# Mutating a nanobody against bacterial methionine–tRNA ligase

An arginine with methionines for neighbours marks this site on bacterial methionine–tRNA ligase, the enzyme that loads methionine onto its tRNA. Hydrophobic residues and an acidic stretch also line the site.

Target sequence: MKNNEEMLKKFPTMKSQGSAKNEANNVAQTAAAAPAETAKVDFSNVKVEPLFEEEVDFDTFSKSDFRAVKVKECVAVPKSKKLLQFTLDDGTGTDRTILSGIHSYYEPEELVGKTLIAITNLPPRKMMGIESCGMLLSAVNNLKDSEDEELHLLMVDNHIPAGAKLY

Starting nanobody: QVQLQESGGGLVQAGGSLRLSCAASGSGFRIKVMGWYRQAPGKEREQVAGITSDGSTNYADSVKGRFTISRDNDTVYLQMNSLKPEDTAVYYCAARARDFWTGLETDYYWGQGTQVTVSS

Computed backbone of the complex, before any changes:
């Protein structure tokens, strides 16, 4: 599988722009709770992937089981810099384990108690000796001129219980 | 798994043109980078051209001005003009992708190769 890897050269990409100015002055952040709705996110450096696959019939789409799941526990996977292991309440009374390579974007403690969106009926997949049952959904910004990505988990507010079906 | 299928190779006289295609197939992935490599008999495999998902391109010096890489979704093309006998090689499609299940970038995938022969 890797026989020719050393011959495969990485295609150059430009560095991401942007230096951190204002890192925030931080300062004291005493807290100034910033008004959330006044902040606008600049997408000029984002490359949007082609948006649409070919049409799929509804019966096929309906076989995918998308559910709200609540994070009961989240830990980093030993010997992995990128994998997080989630213990999720999926509404069944039996905990569900999903692994996701998002540690670069989230620390475990900020995720506990969040309600995420999962596809729950994928075949199990073993990673690092742990069986992962499903996939957490994210949206990803691909940054222009860079290999960098910006990942955002899909979340719903706390008024939706674990196991709720998405329509 | 990503599977890559090349087509378009063949025999052509020097000065002629060929267009190679490579389609990526499979589920659970998003292709980030695609490219073409070639290997002539007795030589090491070398990069010919690459294209990122944002459309940025890169070419080997030996083909600049003669070859053009382009991409339409998960299909990459290599238009090869003004072909020379030195371009004779097996041309391989290569791709790197993001695995949707884990969010991790995959290892490189390779096609089986398509022969290009340029007669003098």
């Amino acid at each position: 599988m890797k026989n020719n890897e050393e011959m495969l050269k990485k295609f150059p990409t430009m560095k991401s722009q942007g230096s951190a100015k204002n890192e925030a002055n931080n300062v004291a952040q005493t807290a100034a709770a910033a008004p959330a709705e006044t902040a606008k996110v600049d997408f000029s450096n984002v490359k949007v992937e082609p948006l649409f696959e070919e049409e799929v019939d509804f019966d096929t789409f309906s076989k995918s089981d998308f559910r709200a799941v609540k994070v009961k526990e989240c830990v980093a996977v030993p010997k992995s810099k990128k994998l997080l292991q989630f213990t999720l309440d999926d509404g069944t009374g039996t905990d569900r384990t999903i692994l996701s390579g998002i540690h670069s974007y989230y620390e475990p403690e900020e995720l506990v108690g969040k309600t995420l969106i999962a596809i729950t009926n994928l075949p199990p997949r073993k990673m690092m000796g742990i069986e992962s049952c499903g996939m957490l959904l994210s949206a990803v910004n691909n940054l222009k001129d860079s290999e960098d990505e910006e990942l955002h988990l899909l979340m719903v507010d706390n008024h939706i219980p674990a196991g709720a079906k998405l329509y | 798994q990503v599977q890559l299928q090349e087509s378009g190779g063949g025999l052509v006289q020097a000065g002629g043109s060929l267009r190679l295609s490579c389609a990526a197939s499979g589920s659970g992935f998003r292709i980030k980078v695609m490219g073409w490599y070639r290997q002539a008999p007795g030589k090491e495999r070398e990069q010919v051209a690459g294209i990122t998902s944002d459309g940025s391109t890169n070419y080997a010096d030996s083909v600049k001005g003669r070859f053009t890489i382009s991409r339409d979704n998960d299909t990459v093309y290599l238009q090869m003009n003004s072909l020379k006998p030195e371009d004779t090689a097996v041309y391989y499609c290569a791709a790197r992708a993001r695995d949707f299940w884990t969010g991790l970038e995959t290892d490189y995938y390779w096609g089986q190769g398509t022969q290009v022969t340029v007669s003098s």

All structures and binding outcomes here are computed predictions, not measurements. Numbering is sequential along each chain, and residues belong to the binder unless assigned to the target. Each step mutates the template, the best design so far.

## Step 1: K32I and Y108S

K32 in CDR1 forms a salt bridge with target E149, and Y108 in CDR3 rests against target L8. With K32I and Y108S, predicted affinity roughly matches that of the template, which stays. The variant cannot be placed reliably, so contacts offer no explanation.

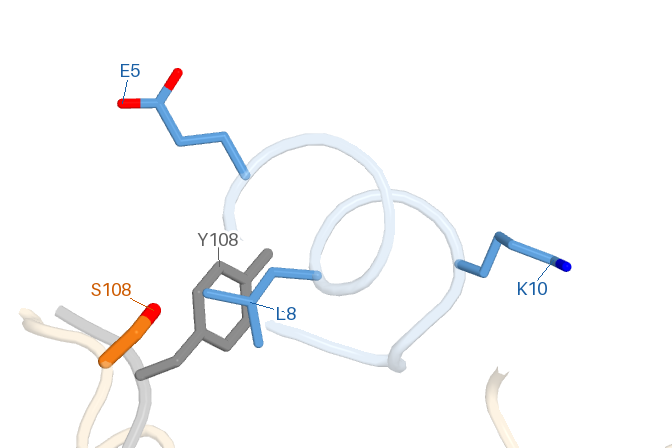
Y108S near target E5, L8 and K10, with the old side chain gray, the new one orange and target residues blue. The close-ups each come from a single predicted structure, whose polar contacts are dashed; the text counts only contacts that most of the models share.

## Step 2: D54G and W101Q

D54 in CDR2 touches target K47 and hydrogen-bonds to the backbone of target D145, close to its like charge. W101 in CDR3 lies against target L122 and R125. The predicted effect of D54G with W101Q is an improvement, and both enter the template.

In a shifted pose, G54 bonds backbone to backbone with target D145. Q101 keeps tryptophan's partners, reaches target M135 and hydrogen-bonds to target R125. Relieved repulsion, the amide's new bond or both may be responsible.

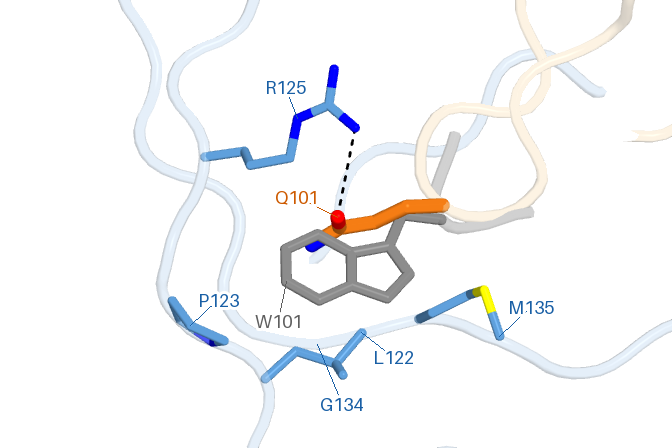
W101Q beside target L122, R125 and M135.

## Step 3: G50V and G54L

In CDR2, G50 grazes target M14, while G54 bonds to target D145. Carrying G50V and G54L, the binder is expected to attach far less firmly. No reliable pose emerges, though either added side chain might crowd the loop or the interface.

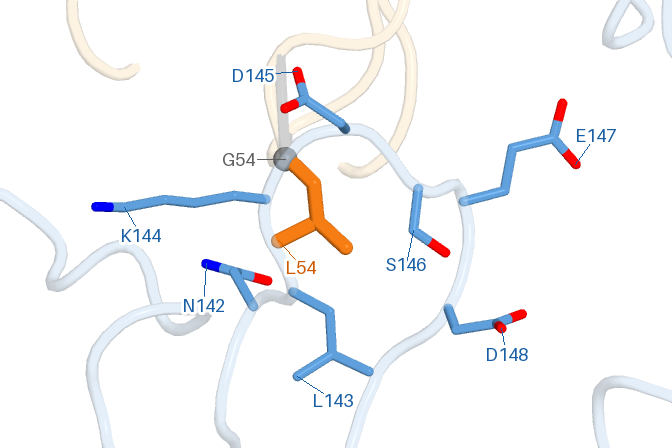
G54L laid onto the template's pose, beside target N142 through D148.

## Step 4: F100R

F100 in CDR3 only brushes target M135. Under F100R, predicted affinity moves upward, and the mutation is kept.

Arginine is just as peripheral, but the pose shifts: Q101 bonds to the backbone of target P123, and R30 loses its links to target E49 and N142. These changes do not clearly explain the gain.

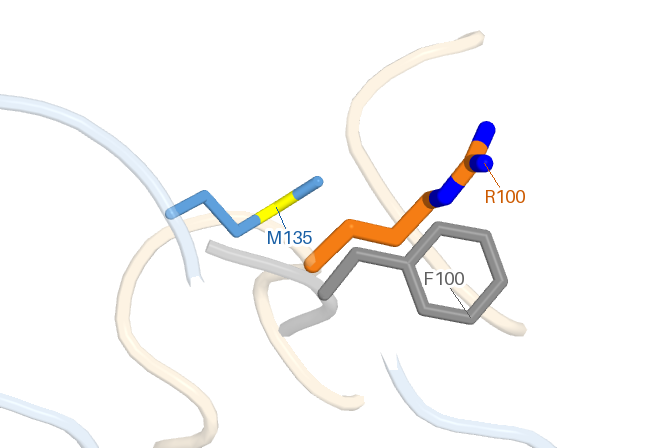
F100R beside target M135.

## Step 5: R30K

R30 in CDR1 leans on target V140 and forms a salt bridge with target E149. In silico, R30K should leave affinity about the same, so R30 stays. In a shifted pose, lysine keeps these contacts and bonds to target N142, suggesting that either positive side chain serves.

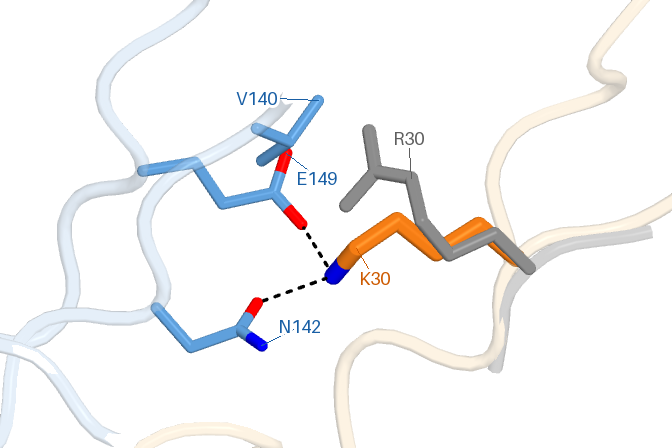
R30K among target V140, N142 and E149.

## Step 6: R30Q and R98F

R30 and CDR3's R98 both pair with target E149. With R30Q and R98F, computed affinity falls far below the template's.

The pose shifts, Q30 bonds to target E49 and N142, and F98 scarcely reaches target E149. Hydrogen bonds from S53 to target N142 and Q101 to target P123 disappear. Removing positive charge around the glutamate is a plausible cause, though the mutations cannot be judged separately.

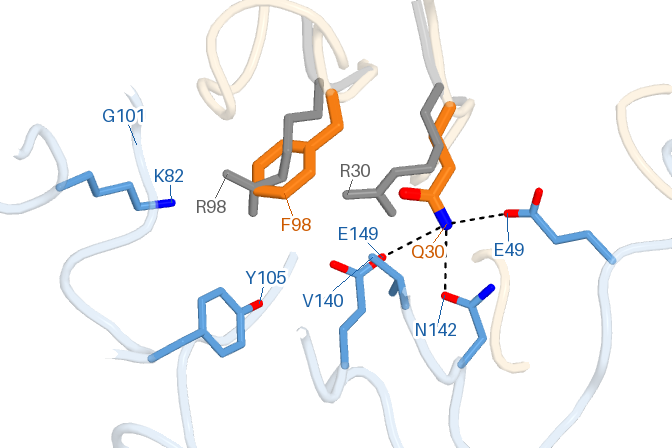
R30Q and R98F with target E49, N142 and E149.

## Step 7: T102D and G103Q

In CDR3, T102 touches target M127 and shares a backbone hydrogen bond with target G101, which G103 merely skims. The modelled effect of T102D with G103Q is an improvement, and both are carried forward.

D102 retains threonine's contacts and adds a salt bridge to target R125. Q103 settles against target G101, I102 and L151. Elsewhere, framework N73 meets target L51, and Q101 releases target P123. Charge pairing or fuller packing could each contribute.

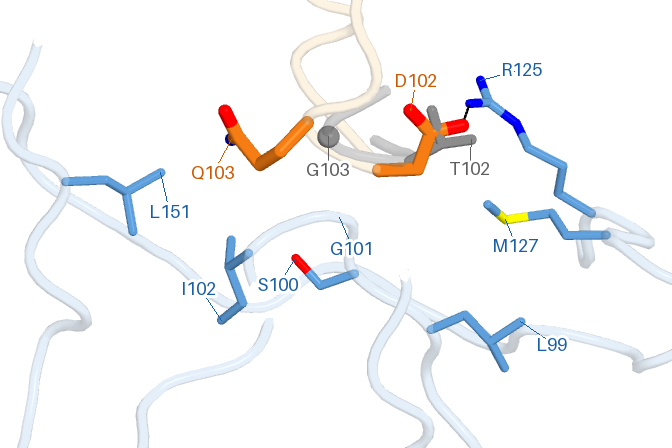
T102D and G103Q among target G101, I102, R125, M127 and L151.

## Step 8: Q101N

Q101 contacts target L122, R125 and M135, hydrogen-bonding to the arginine. Carrying Q101N, the binder is predicted to hold less firmly. Asparagine keeps the bond but, being a methylene shorter, loses target L122. Reach probably matters alongside polarity.

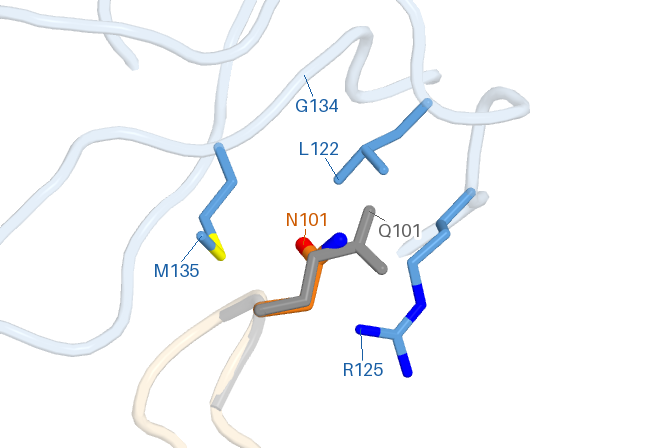
Q101N near target L122, R125 and M135, with the template laid onto the new pose.

## Step 9: D102P

D102 engages target R125 and M127, and its backbone bonds to target G101. Under D102P, predicted affinity drops steeply, and no dependable pose is found. Proline lacks an amide hydrogen and restricts the backbone, so it may disrupt that bond or the loop's shape.

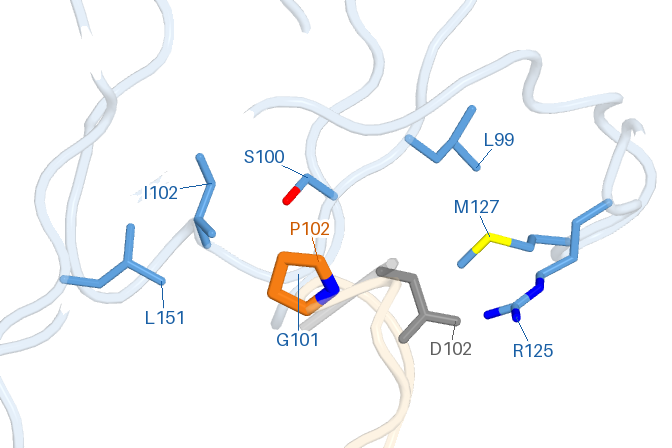
D102P laid onto the template's pose, near target G101, R125 and M127.

## Step 10: Q101Y and L104H

Q101 bonds to target R125, and L104 in CDR3 sits against target L83. In silico, Q101Y with L104H should lower affinity greatly.

Y101 touches target L122 and R125 but loses the hydrogen bond and target M135. H104 only grazes target K82. The missing polar bond and lost hydrophobic packing are both plausible costs.

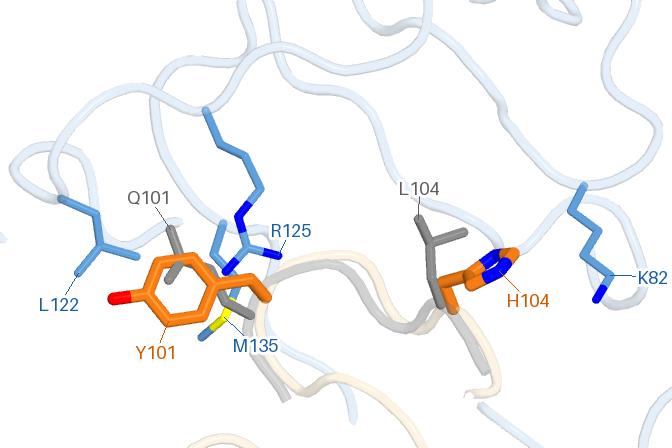
Q101Y and L104H near target K82, L122, R125 and M135, with the template laid onto the new pose.

## Step 11: G54D and Q101W

G54 now lightly contacts target K47 and N142 through K144, while Q101 spans target L122, R125 and M135. With G54D and Q101W restoring the starting residues, predicted affinity is far below the template's.

The pose shifts, and D54 again approaches the like charge of target D145. W101 bonds to the backbone of target G134 instead of to target R125. A new salt bridge from R96 to target E147 apparently cannot compensate. This supports step 2 without separating its mutations.

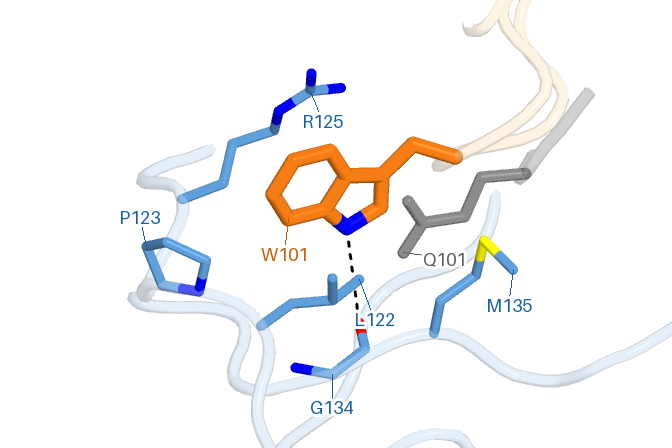
Q101W near target L122, R125, G134 and M135, with the template laid onto the new pose.

## Step 12: R98K and Q101D

R98 pairs with target E149 near the positive target K82, and Q101 bonds to target R125. The computed effect of R98K with Q101D is a large reduction in binding. The variant has no trustworthy pose. Both charges look suitable, but the shorter side chains may lack the necessary reach.

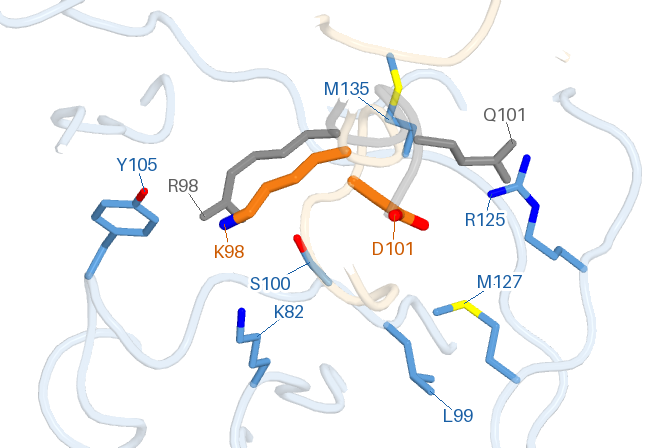
R98K and Q101D laid onto the template's pose, near target K82, R125 and M135.

## Step 13: Q103L and L104Y

Q103 covers target G101, I102 and L151, and L104 meets target L83. Carrying Q103L and L104Y, the binder is expected to attach much less firmly.

L103 retains only target I102, while Y104 contacts target K82 and L83. R30 and R98 gain polar contacts, but packing against target V140 and L51 is lost. Reduced coverage at 103 or extra bulk at 104 could be the cause.

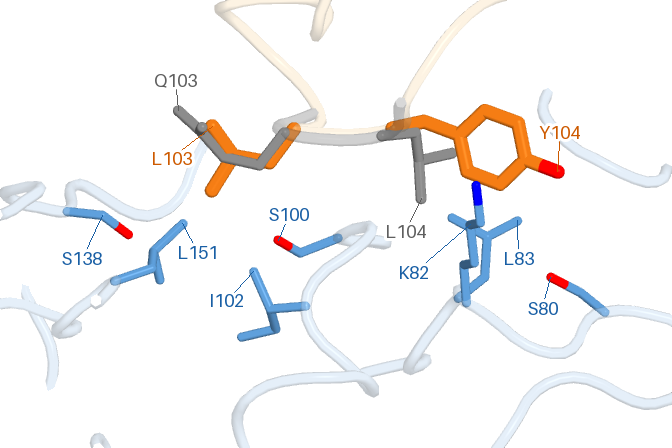
Q103L and L104Y near target K82, L83, I102 and L151, with the template laid onto the new pose.

## Step 14: S56T and D102L

S56 in CDR2 touches target S146, and D102 pairs with target R125. Under S56T and D102L, predicted affinity hardly moves, and the template stays.

T56 bonds to the backbone of target K144. L102 lies against target R125 and M127 and preserves the backbone bond to target G101. The salt bridge thus seems replaceable, and the proline result suggests that the backbone matters more.

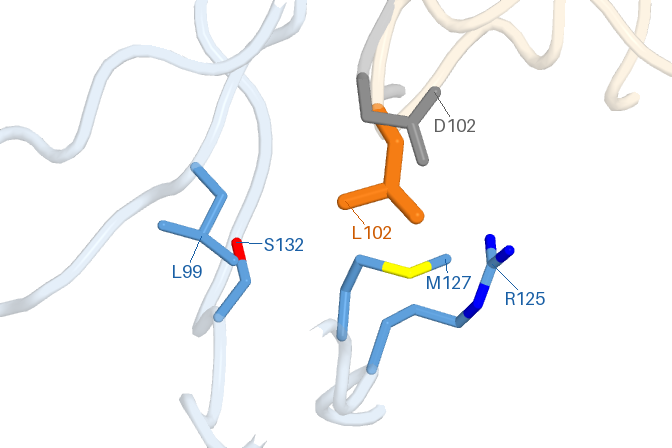
D102L near target L99, R125 and M127, with the template laid onto the new pose.

## Step 15: R98H and R100S

R98 pairs with target E149, while R100 skims target M135. In silico, R98H with R100S should lower affinity. S100 remains peripheral, and H98, probably mostly uncharged, offers target E149 a hydrogen bond in place of the salt bridge, a possible source of the loss.

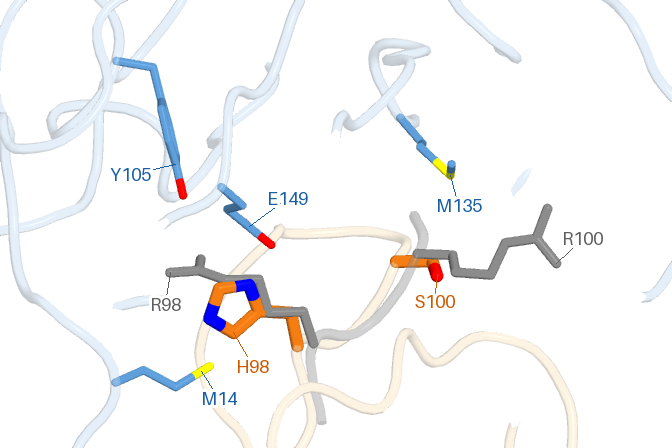
R98H and R100S near target Y105, M135 and E149, with the template laid onto the new pose.

## Step 16: Q101S

Q101 lies across target L122, R125 and M135. With Q101S, modelled affinity decreases relative to the template. Serine still bonds to target R125, and G54 regains its bond to target D145, but contact with target L122 and M135 disappears. As with asparagine, hydrogen bonding alone seems insufficient.

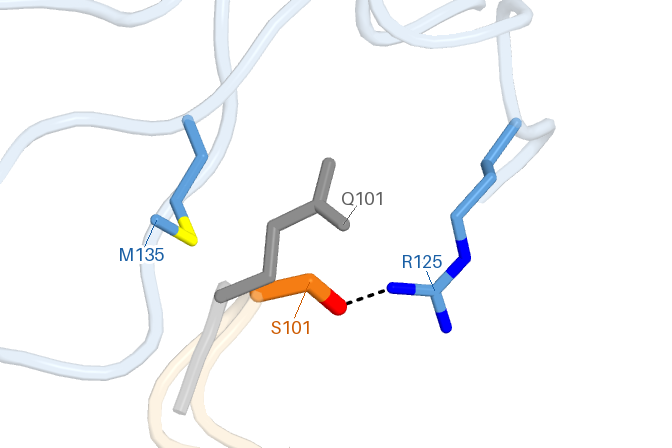
Q101S near target R125 and M135, with the template laid onto the new pose.

## Step 17: R100S

R100 makes only glancing contact with target M135. The predicted effect of R100S alone is neutral, so R100 stays.

Serine is similarly marginal, while contacts rearrange around target V140, N142 and E147. This points to R98H as the likelier cost in step 15, and suggests that step 4 owed more to removing phenylalanine than to adding charge.

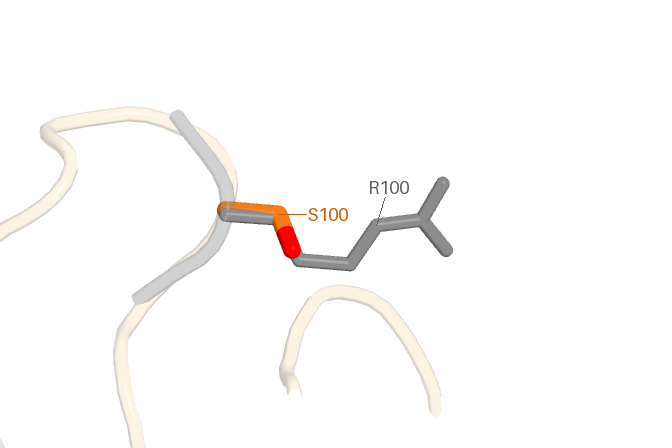
R100S with the template laid onto the new pose and no target residue near enough to draw.

## The final design

The best design carries D54G, F100R, W101Q, T102D and G103Q. Its predicted binding is far better than the starting nanobody's, and its interface is modelled with moderate confidence.

Final sequence: QVQLQESGGGLVQAGGSLRLSCAASGSGFRIKVMGWYRQAPGKEREQVAGITSGGSTNYADSVKGRFTISRDNDTVYLQMNSLKPEDTAVYYCAARARDRQDQLETDYYWGQGTQVTVSS

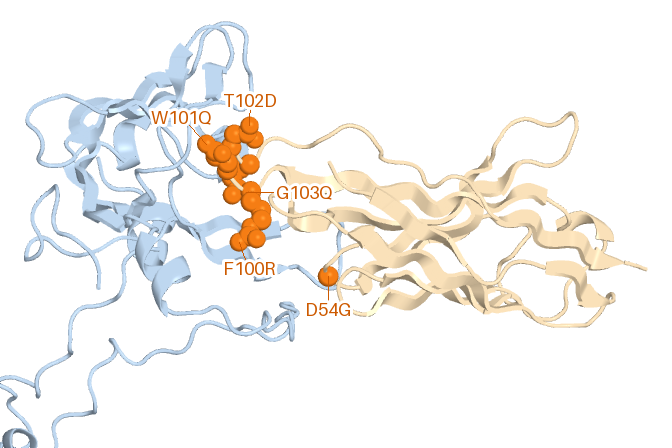
The final complex, with the target pale blue, the binder pale orange and side chains that differ from the start as orange spheres.

## What this target wants

The predictions favor an interface carried by CDR3. Glutamine is the best residue tried at 101, apparently because it bonds to target R125 while reaching target L122 and M135. Position 102 accepts aspartate or leucine, with its backbone bond to target G101 intact. Q103 and L104 supply packing against target I102, L151 and L83, although neither was tested alone.

They also favor positive side chains facing target E149, with arginine or lysine at 30 and arginine at 98. Glycine suits 54 beside the target's acidic loop, and either arginine or serine suits 100.

The predictions argue against proline at 102 and shorter side chains at 101. On the weaker evidence of paired mutations, they also discourage aromatics at 101 or 104, leucine at 103, bulk or negative charge at 54, and replacing R98.